Mutating a minibinder against an antibiotic biosynthesis monooxygenase

The target was an antibiotic biosynthesis monooxygenase from Hyphomicrobiales.

Target sequence: MRPFAVAVRFVLHAGQSAEFEPLIRQQAAQSLAEPGCLVFEIWQDPTRADEIFLWEVYESPEAFETHLKSDHFQRFDASVGGLVRTKSVETWNTALSFDRPESSETPDSDRSLS

Starting binder: NGESLEEFTERVVRIIRERLSGLDLKVTSSITPSAIEIDVLNLKTGFRIHKTVYRENFTDEEIKELLEDVLEEVIRKFRESQ

All structures here were predicted, and each outcome came from comparing modelled interfaces rather than from measurement.

1. R48V/E56D/D69N underperformed the starting design in silico. Originally, R48 in the binder's third strand made a backbone hydrogen bond with target T91, loop residue E56 hydrogen-bonded to the backbone of target G82, and D69 in the second helix had no steady contact. The variant could not be placed reliably, so the responsible mutation remained unclear.

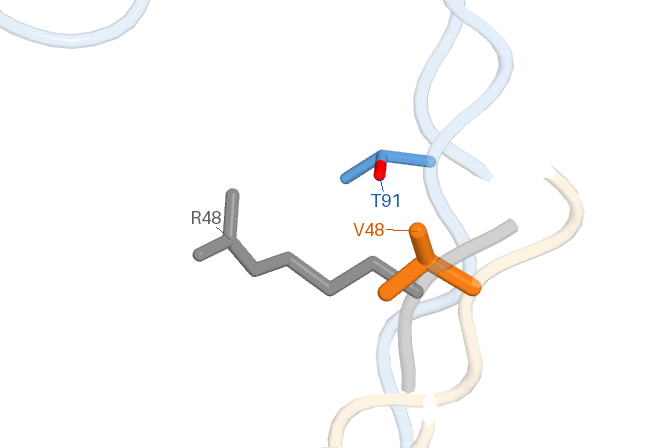
R48V near target T91, with the old side chain gray, the new one orange and target residues blue. Throughout, dashed lines are the polar contacts of just the one model drawn; the discussion ignores those that don't recur across predictions.

2. G46S/E56T left predicted affinity about the same. S46 packed on target N93, which the glycine had only grazed, while T56 gave up the contacts with target G82. Either the changes offset each other or neither mattered much. The starting design remained the current lead.

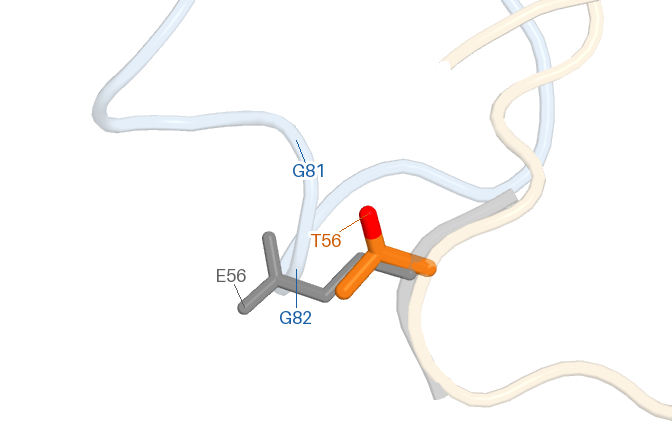
E56T beside target G81 and G82.

3. L23I performed on a par with the current lead in silico and was not kept. Neither side chain at this loop position steadily touched the target. Elsewhere, binder Y54 lost its hydrogen bond to target D77 and gained packing on target R85 and T86, with no net effect.

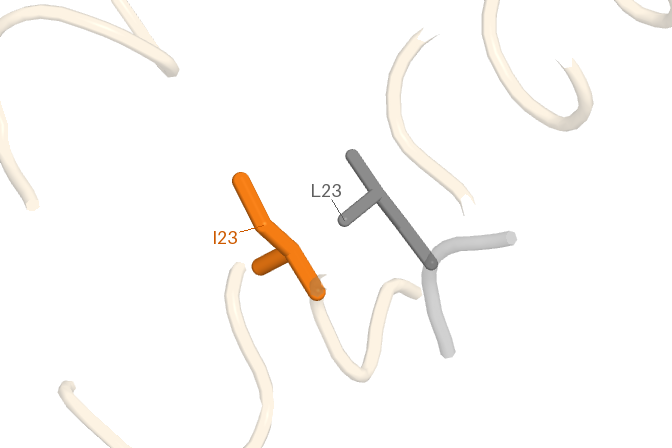
L23I, with no target residue near enough to draw.

4. Predicted affinity was essentially unchanged by G46D/I49S. D46 only brushed target N93, and the small, polar S49 lost most of the packing that isoleucine had made on target E90. That hydrophobic contact therefore seemed dispensable, though the variant was not adopted.

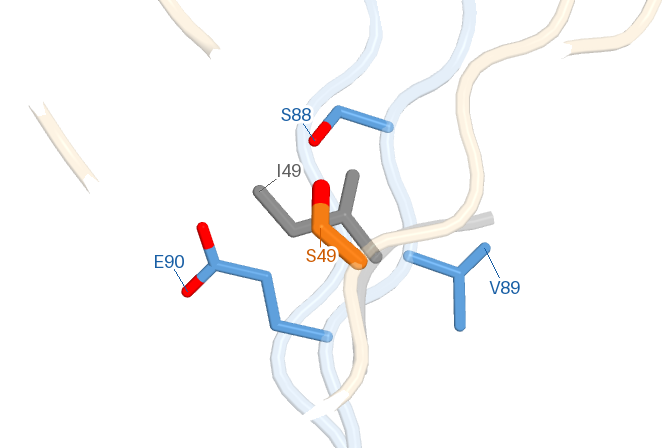
I49S with target S88, V89 and E90.

5. R48L/Y54S had lower predicted affinity. In the current lead, R48 paired with target T91, and Y54, further along the same strand, lay on target G81 and V84 and hydrogen-bonded to target D77. Serine is probably too short to cover that patch, but the variant's binding mode was uncertain and R48L may have contributed.

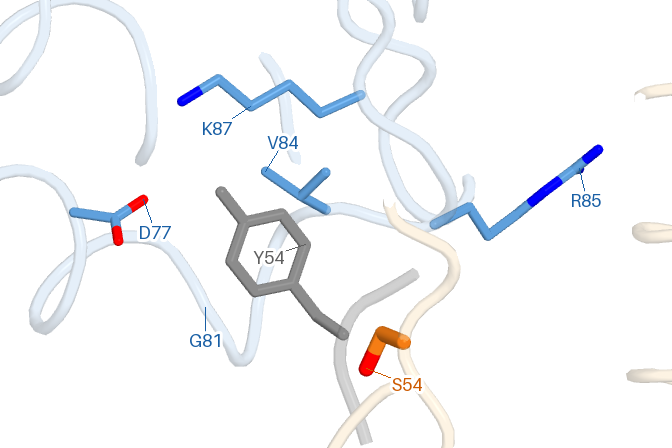
Y54S with target D77, G81, V84, R85 and K87.

6. T52N/Y54M/E56I underperformed by a wide margin in silico, and no dependable complex emerged. The replaced residues had paired with the backbone of target K87, covered target G81 and V84, and contacted target G82, respectively. Asparagine favors strands less than threonine does and may have loosened the pairing, although its effect was not isolated.

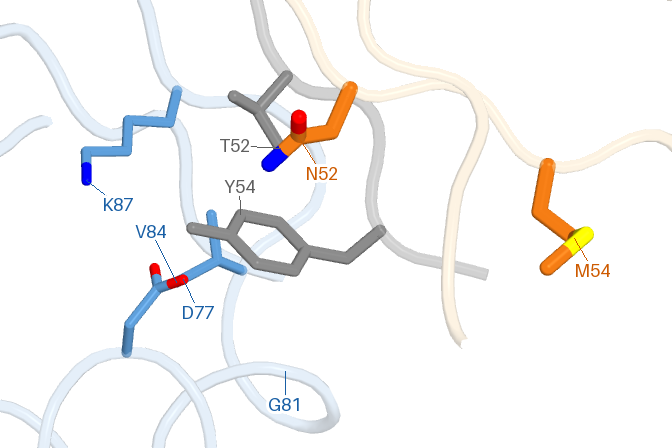
Y54M and T52N, laid onto the earlier design's pose, with target D77, G81, V84 and K87.

7. K51M alone lowered predicted affinity. Binder K51, in the third strand, had packed on and hydrogen-bonded to target S88 while sitting close to the like charge of target R9. Methionine removed the charge but is a poor hydrogen-bond partner, and the model no longer settled on a pose. A polar side chain appeared to matter here.

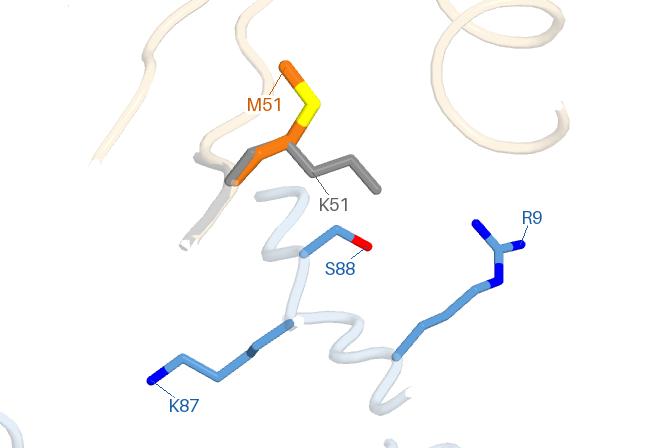
K51M with target R9, K87 and S88.

8. With K51R/E73M, predicted affinity was again lower. Arginine preserved the positive charge facing target R9, while methionine removed the salt bridge from binder E73, in the second helix, to that same residue. Uncompensated repulsion was a plausible cause, but the predicted complex was too uncertain to show it.

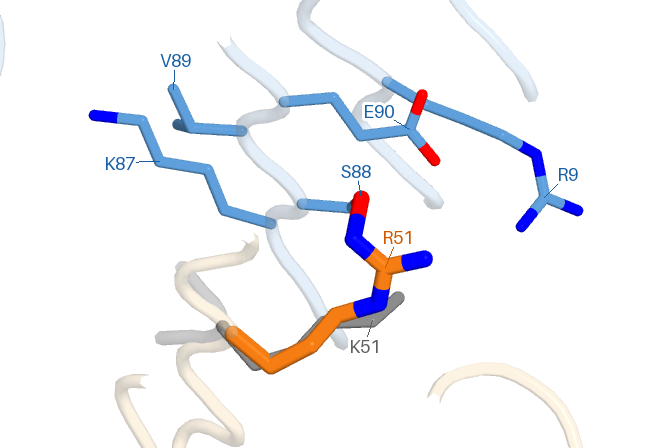
K51R with target R9 and K87 through E90.

9. I49L/K51Y/T52Y underperformed in silico. The original strand residues had contacted target E90, S88 and K87, respectively, whereas the variant had no well-defined placement. The tyrosines may have crowded the paired strands, and both β-branched residues, which favor strand geometry, were gone.

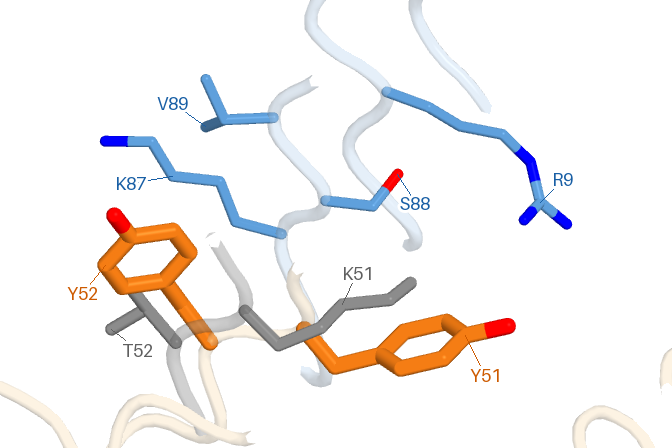
T52Y and K51Y with target R9, K87, S88 and V89.

10. L23I/F47Y/K51E outperformed the starting design in silico and became the current lead. In the third strand, Y47 kept the phenylalanine's packing on target E90 and W92 and added a hydrogen bond to E90. E51 retained the hydrogen bond and packing with target S88 without placing a positive charge near target R9. I23 stayed off the interface and had been neutral alone, so the gain probably came from F47Y, K51E or both.

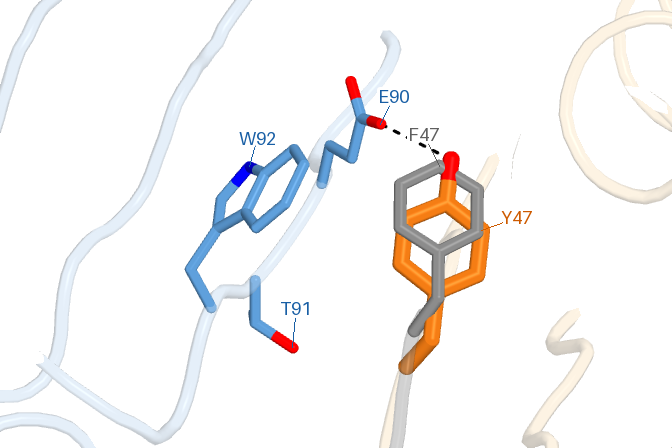
F47Y with target E90, T91 and W92.

11. H50Y/L66F gave lower predicted affinity than the current lead. Y50 kept the backbone hydrogen bond with target V89 and added packing on it. In the second helix, F66 packed on target R85, which leucine had scarcely reached. The contacts did not explain the decline, but added packing was evidently no guarantee of improvement.

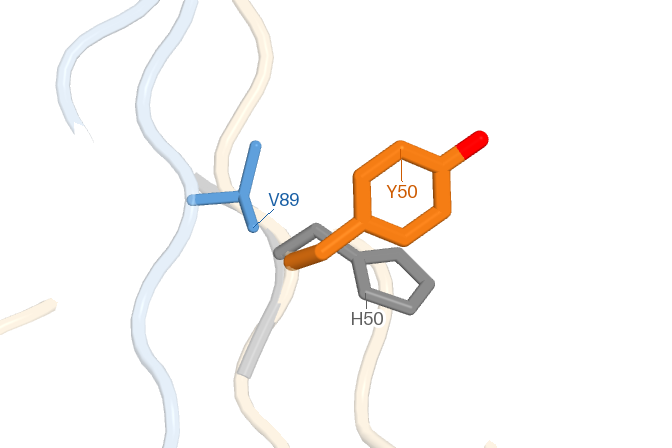
H50Y beside target V89.

12. Predicted affinity was much lower for I49F/Y54L. F49 packed on target S88 and E90, which isoleucine had touched only lightly in the current lead. L54 kept the packing on target G81 and V84 and the backbone bond with target R85, but lost its predecessor's contacts with target D77 and K87. Either a ring forced between the chains at 49 or a poorer fit at 54 could have been responsible.

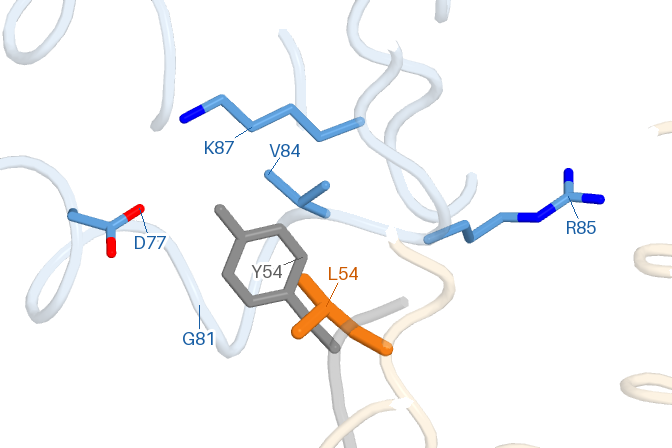
Y54L with target D77, G81, V84, R85 and K87.

13. F58S/V70T far outperformed the current lead in silico and replaced it. F58, in the loop after the third strand, had packed on target H13, which serine hardly touched. Its neighbors engaged instead: the backbone of binder E56 hydrogen-bonded to H13, and binder N57 packed on H13 and hydrogen-bonded to the backbone of target G82. Removing the ring may have let the loop settle closer. Position 70, in the second helix, had no steady target contact before or after, but an indirect contribution could not be excluded.

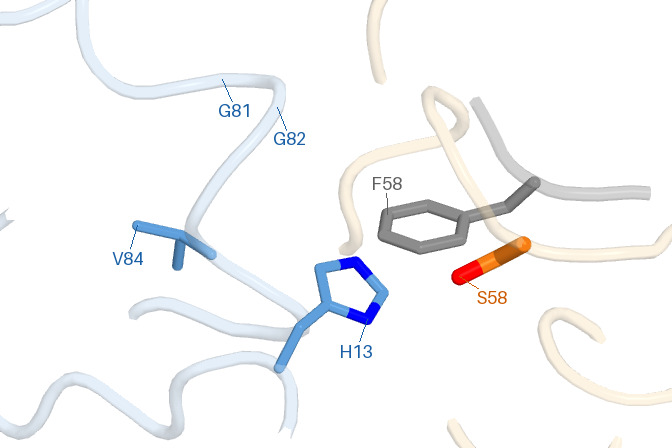
F58S with target H13, G81, G82 and V84.

14. Y54Q made no appreciable difference to predicted affinity and was not retained. Glutamine kept the packing on target G81 and V84 and the backbone bond with target R85, while losing the hydrogen bond to target D77 and the packing on target T86. Neither the ring nor the D77 bond seemed essential, so their loss alone was unlikely to explain variant 12.

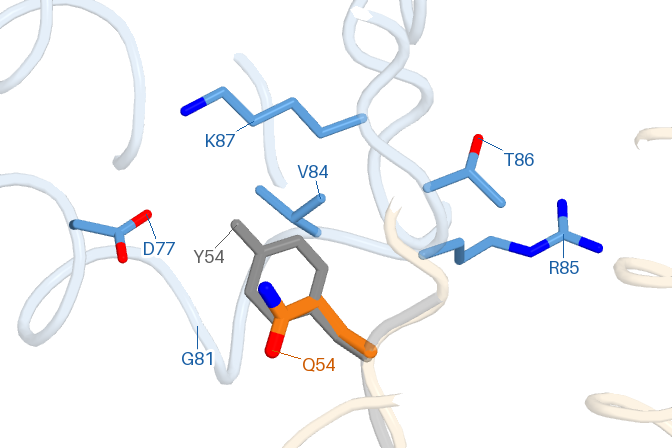
Y54Q with target D77, G81 and V84 through K87.

15. E51L/S58F fell far below the current lead in predicted affinity. L51 still packed on target S88 but could not hydrogen-bond to it. The restored F58 packed on target H13 and R85, and the backbone bond from binder E56 to H13 disappeared. This fitted the idea that a ring at 58 obstructs the loop, although the penalty could not be divided between the mutations.

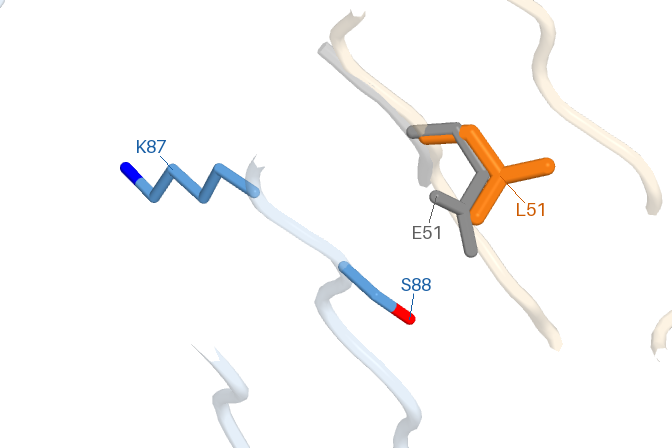
E51L with target K87 and S88.

16. H50Y/E51L/K77H also underperformed in silico. Y50 added packing on target V89, but L51 again lacked the bond to target S88, and H77 in the second helix lost the lysine's salt bridge with target E90. New packing by binder I49 and T52 apparently did not make up for these polar interactions.

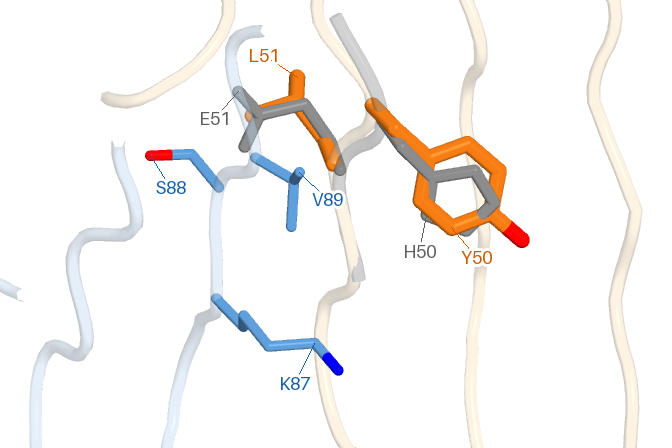
H50Y and E51L with target K87, S88 and V89.

17. G46F/T52L/E56Y sharply reduced predicted affinity and left the binder's position unresolved. G46 had lain lightly against target T91 and N93, T52 had paired with target K87, and E56 had contacted target H13 and G82. Larger side chains at these sites may not have fitted, though none was tested alone.

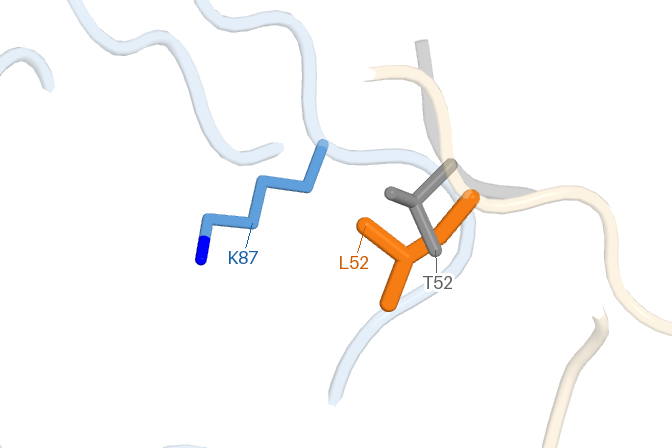
T52L beside target K87.

18. For Y47F/R48P/N57Y, predicted affinity was far lower, with no trustworthy pose. Y47F removed the hydroxyl that bonded to target E90, and N57Y replaced the residue fitted against target H13 and G82. Proline lacks a backbone NH and distorts strands, so R48P was a likely, though unisolated, threat to the pairing with target T91.

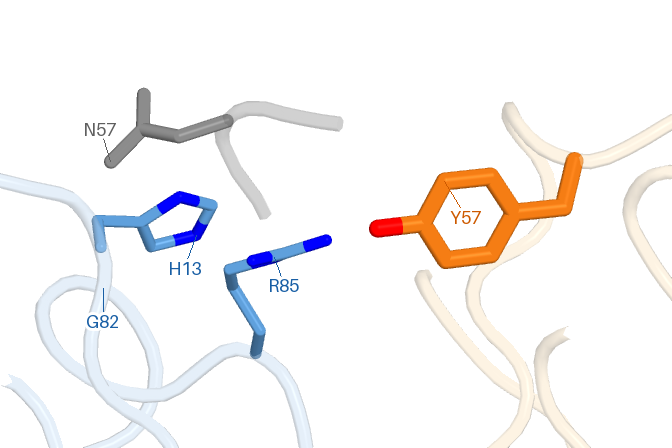
N57Y, laid onto the earlier design's pose, with target H13, G82 and R85.

19. F8V raised predicted affinity and became the current lead. Position 8, in the binder's first helix, had no steady target contact with either side chain, but binder K77 gained packing on target E90. The effect was presumably indirect, perhaps through a shift in the binder's own helix packing.

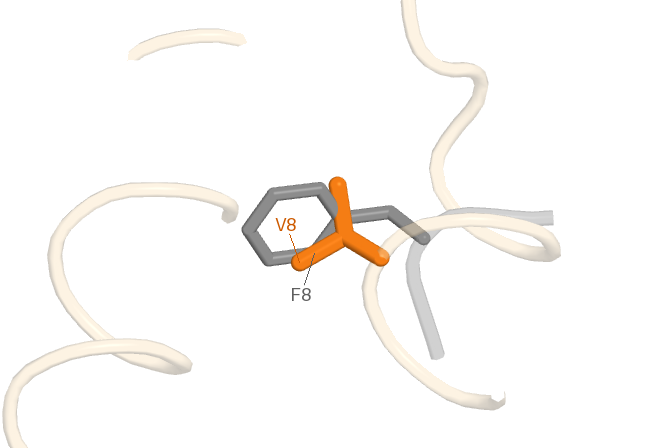
F8V, with no target residue close enough to be shown.

The best design was variant 19, which carried F8V/L23I/F47Y/K51E/F58S/V70T. It far outperformed the starting design in silico, and its interface was predicted with confidence.

Final binder: NGESLEEVTERVVRIIRERLSGIDLKVTSSITPSAIEIDVLNLKTGYRIHETVYRENSTDEEIKELLEDTLEEVIRKFRESQ

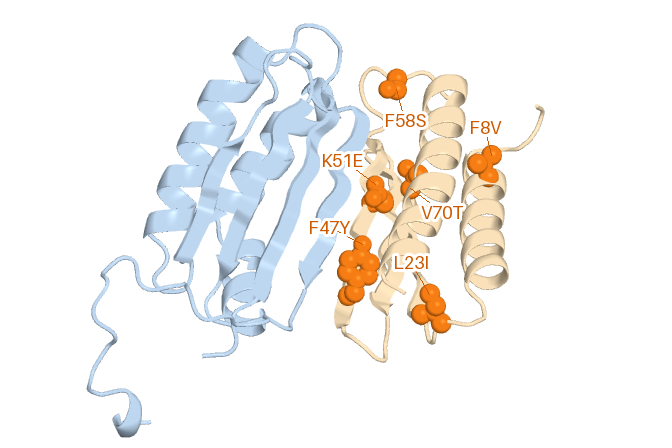
The final complex, with the target pale blue, the binder pale orange and the side chains that differ from the start as orange spheres.

The predictions favored a binder strand paired along the target's own, with backbone hydrogen bonds from binder R48, H50, T52 and Y54 to target T91, V89, K87 and R85, respectively. Along that strand, they favored tyrosine at 47 against target E90 and W92, glutamate at 51 to bond with target S88 near the positive R9, and tyrosine or glutamine at 54 to cover target G81 and V84. In the following loop, the preferred arrangement had a small serine at 58, with E56 and N57 engaging target H13 and G82. From the second helix, binder L66 packed on target R85 and T86, and binder K77 formed a salt bridge with target E90. Away from the interface, valine was preferred over phenylalanine at binder position 8.

The predictions argued most directly against a hydrophobic side chain at binder position 51. More tentatively, since these mutations came in combinations, they disfavored a positive charge there, replacing R48 or T52, losing the salt bridge from K77, and aromatic rings at 49, 50 or 58. Overall, they favored intact strand pairing and well-matched polar groups over added bulk.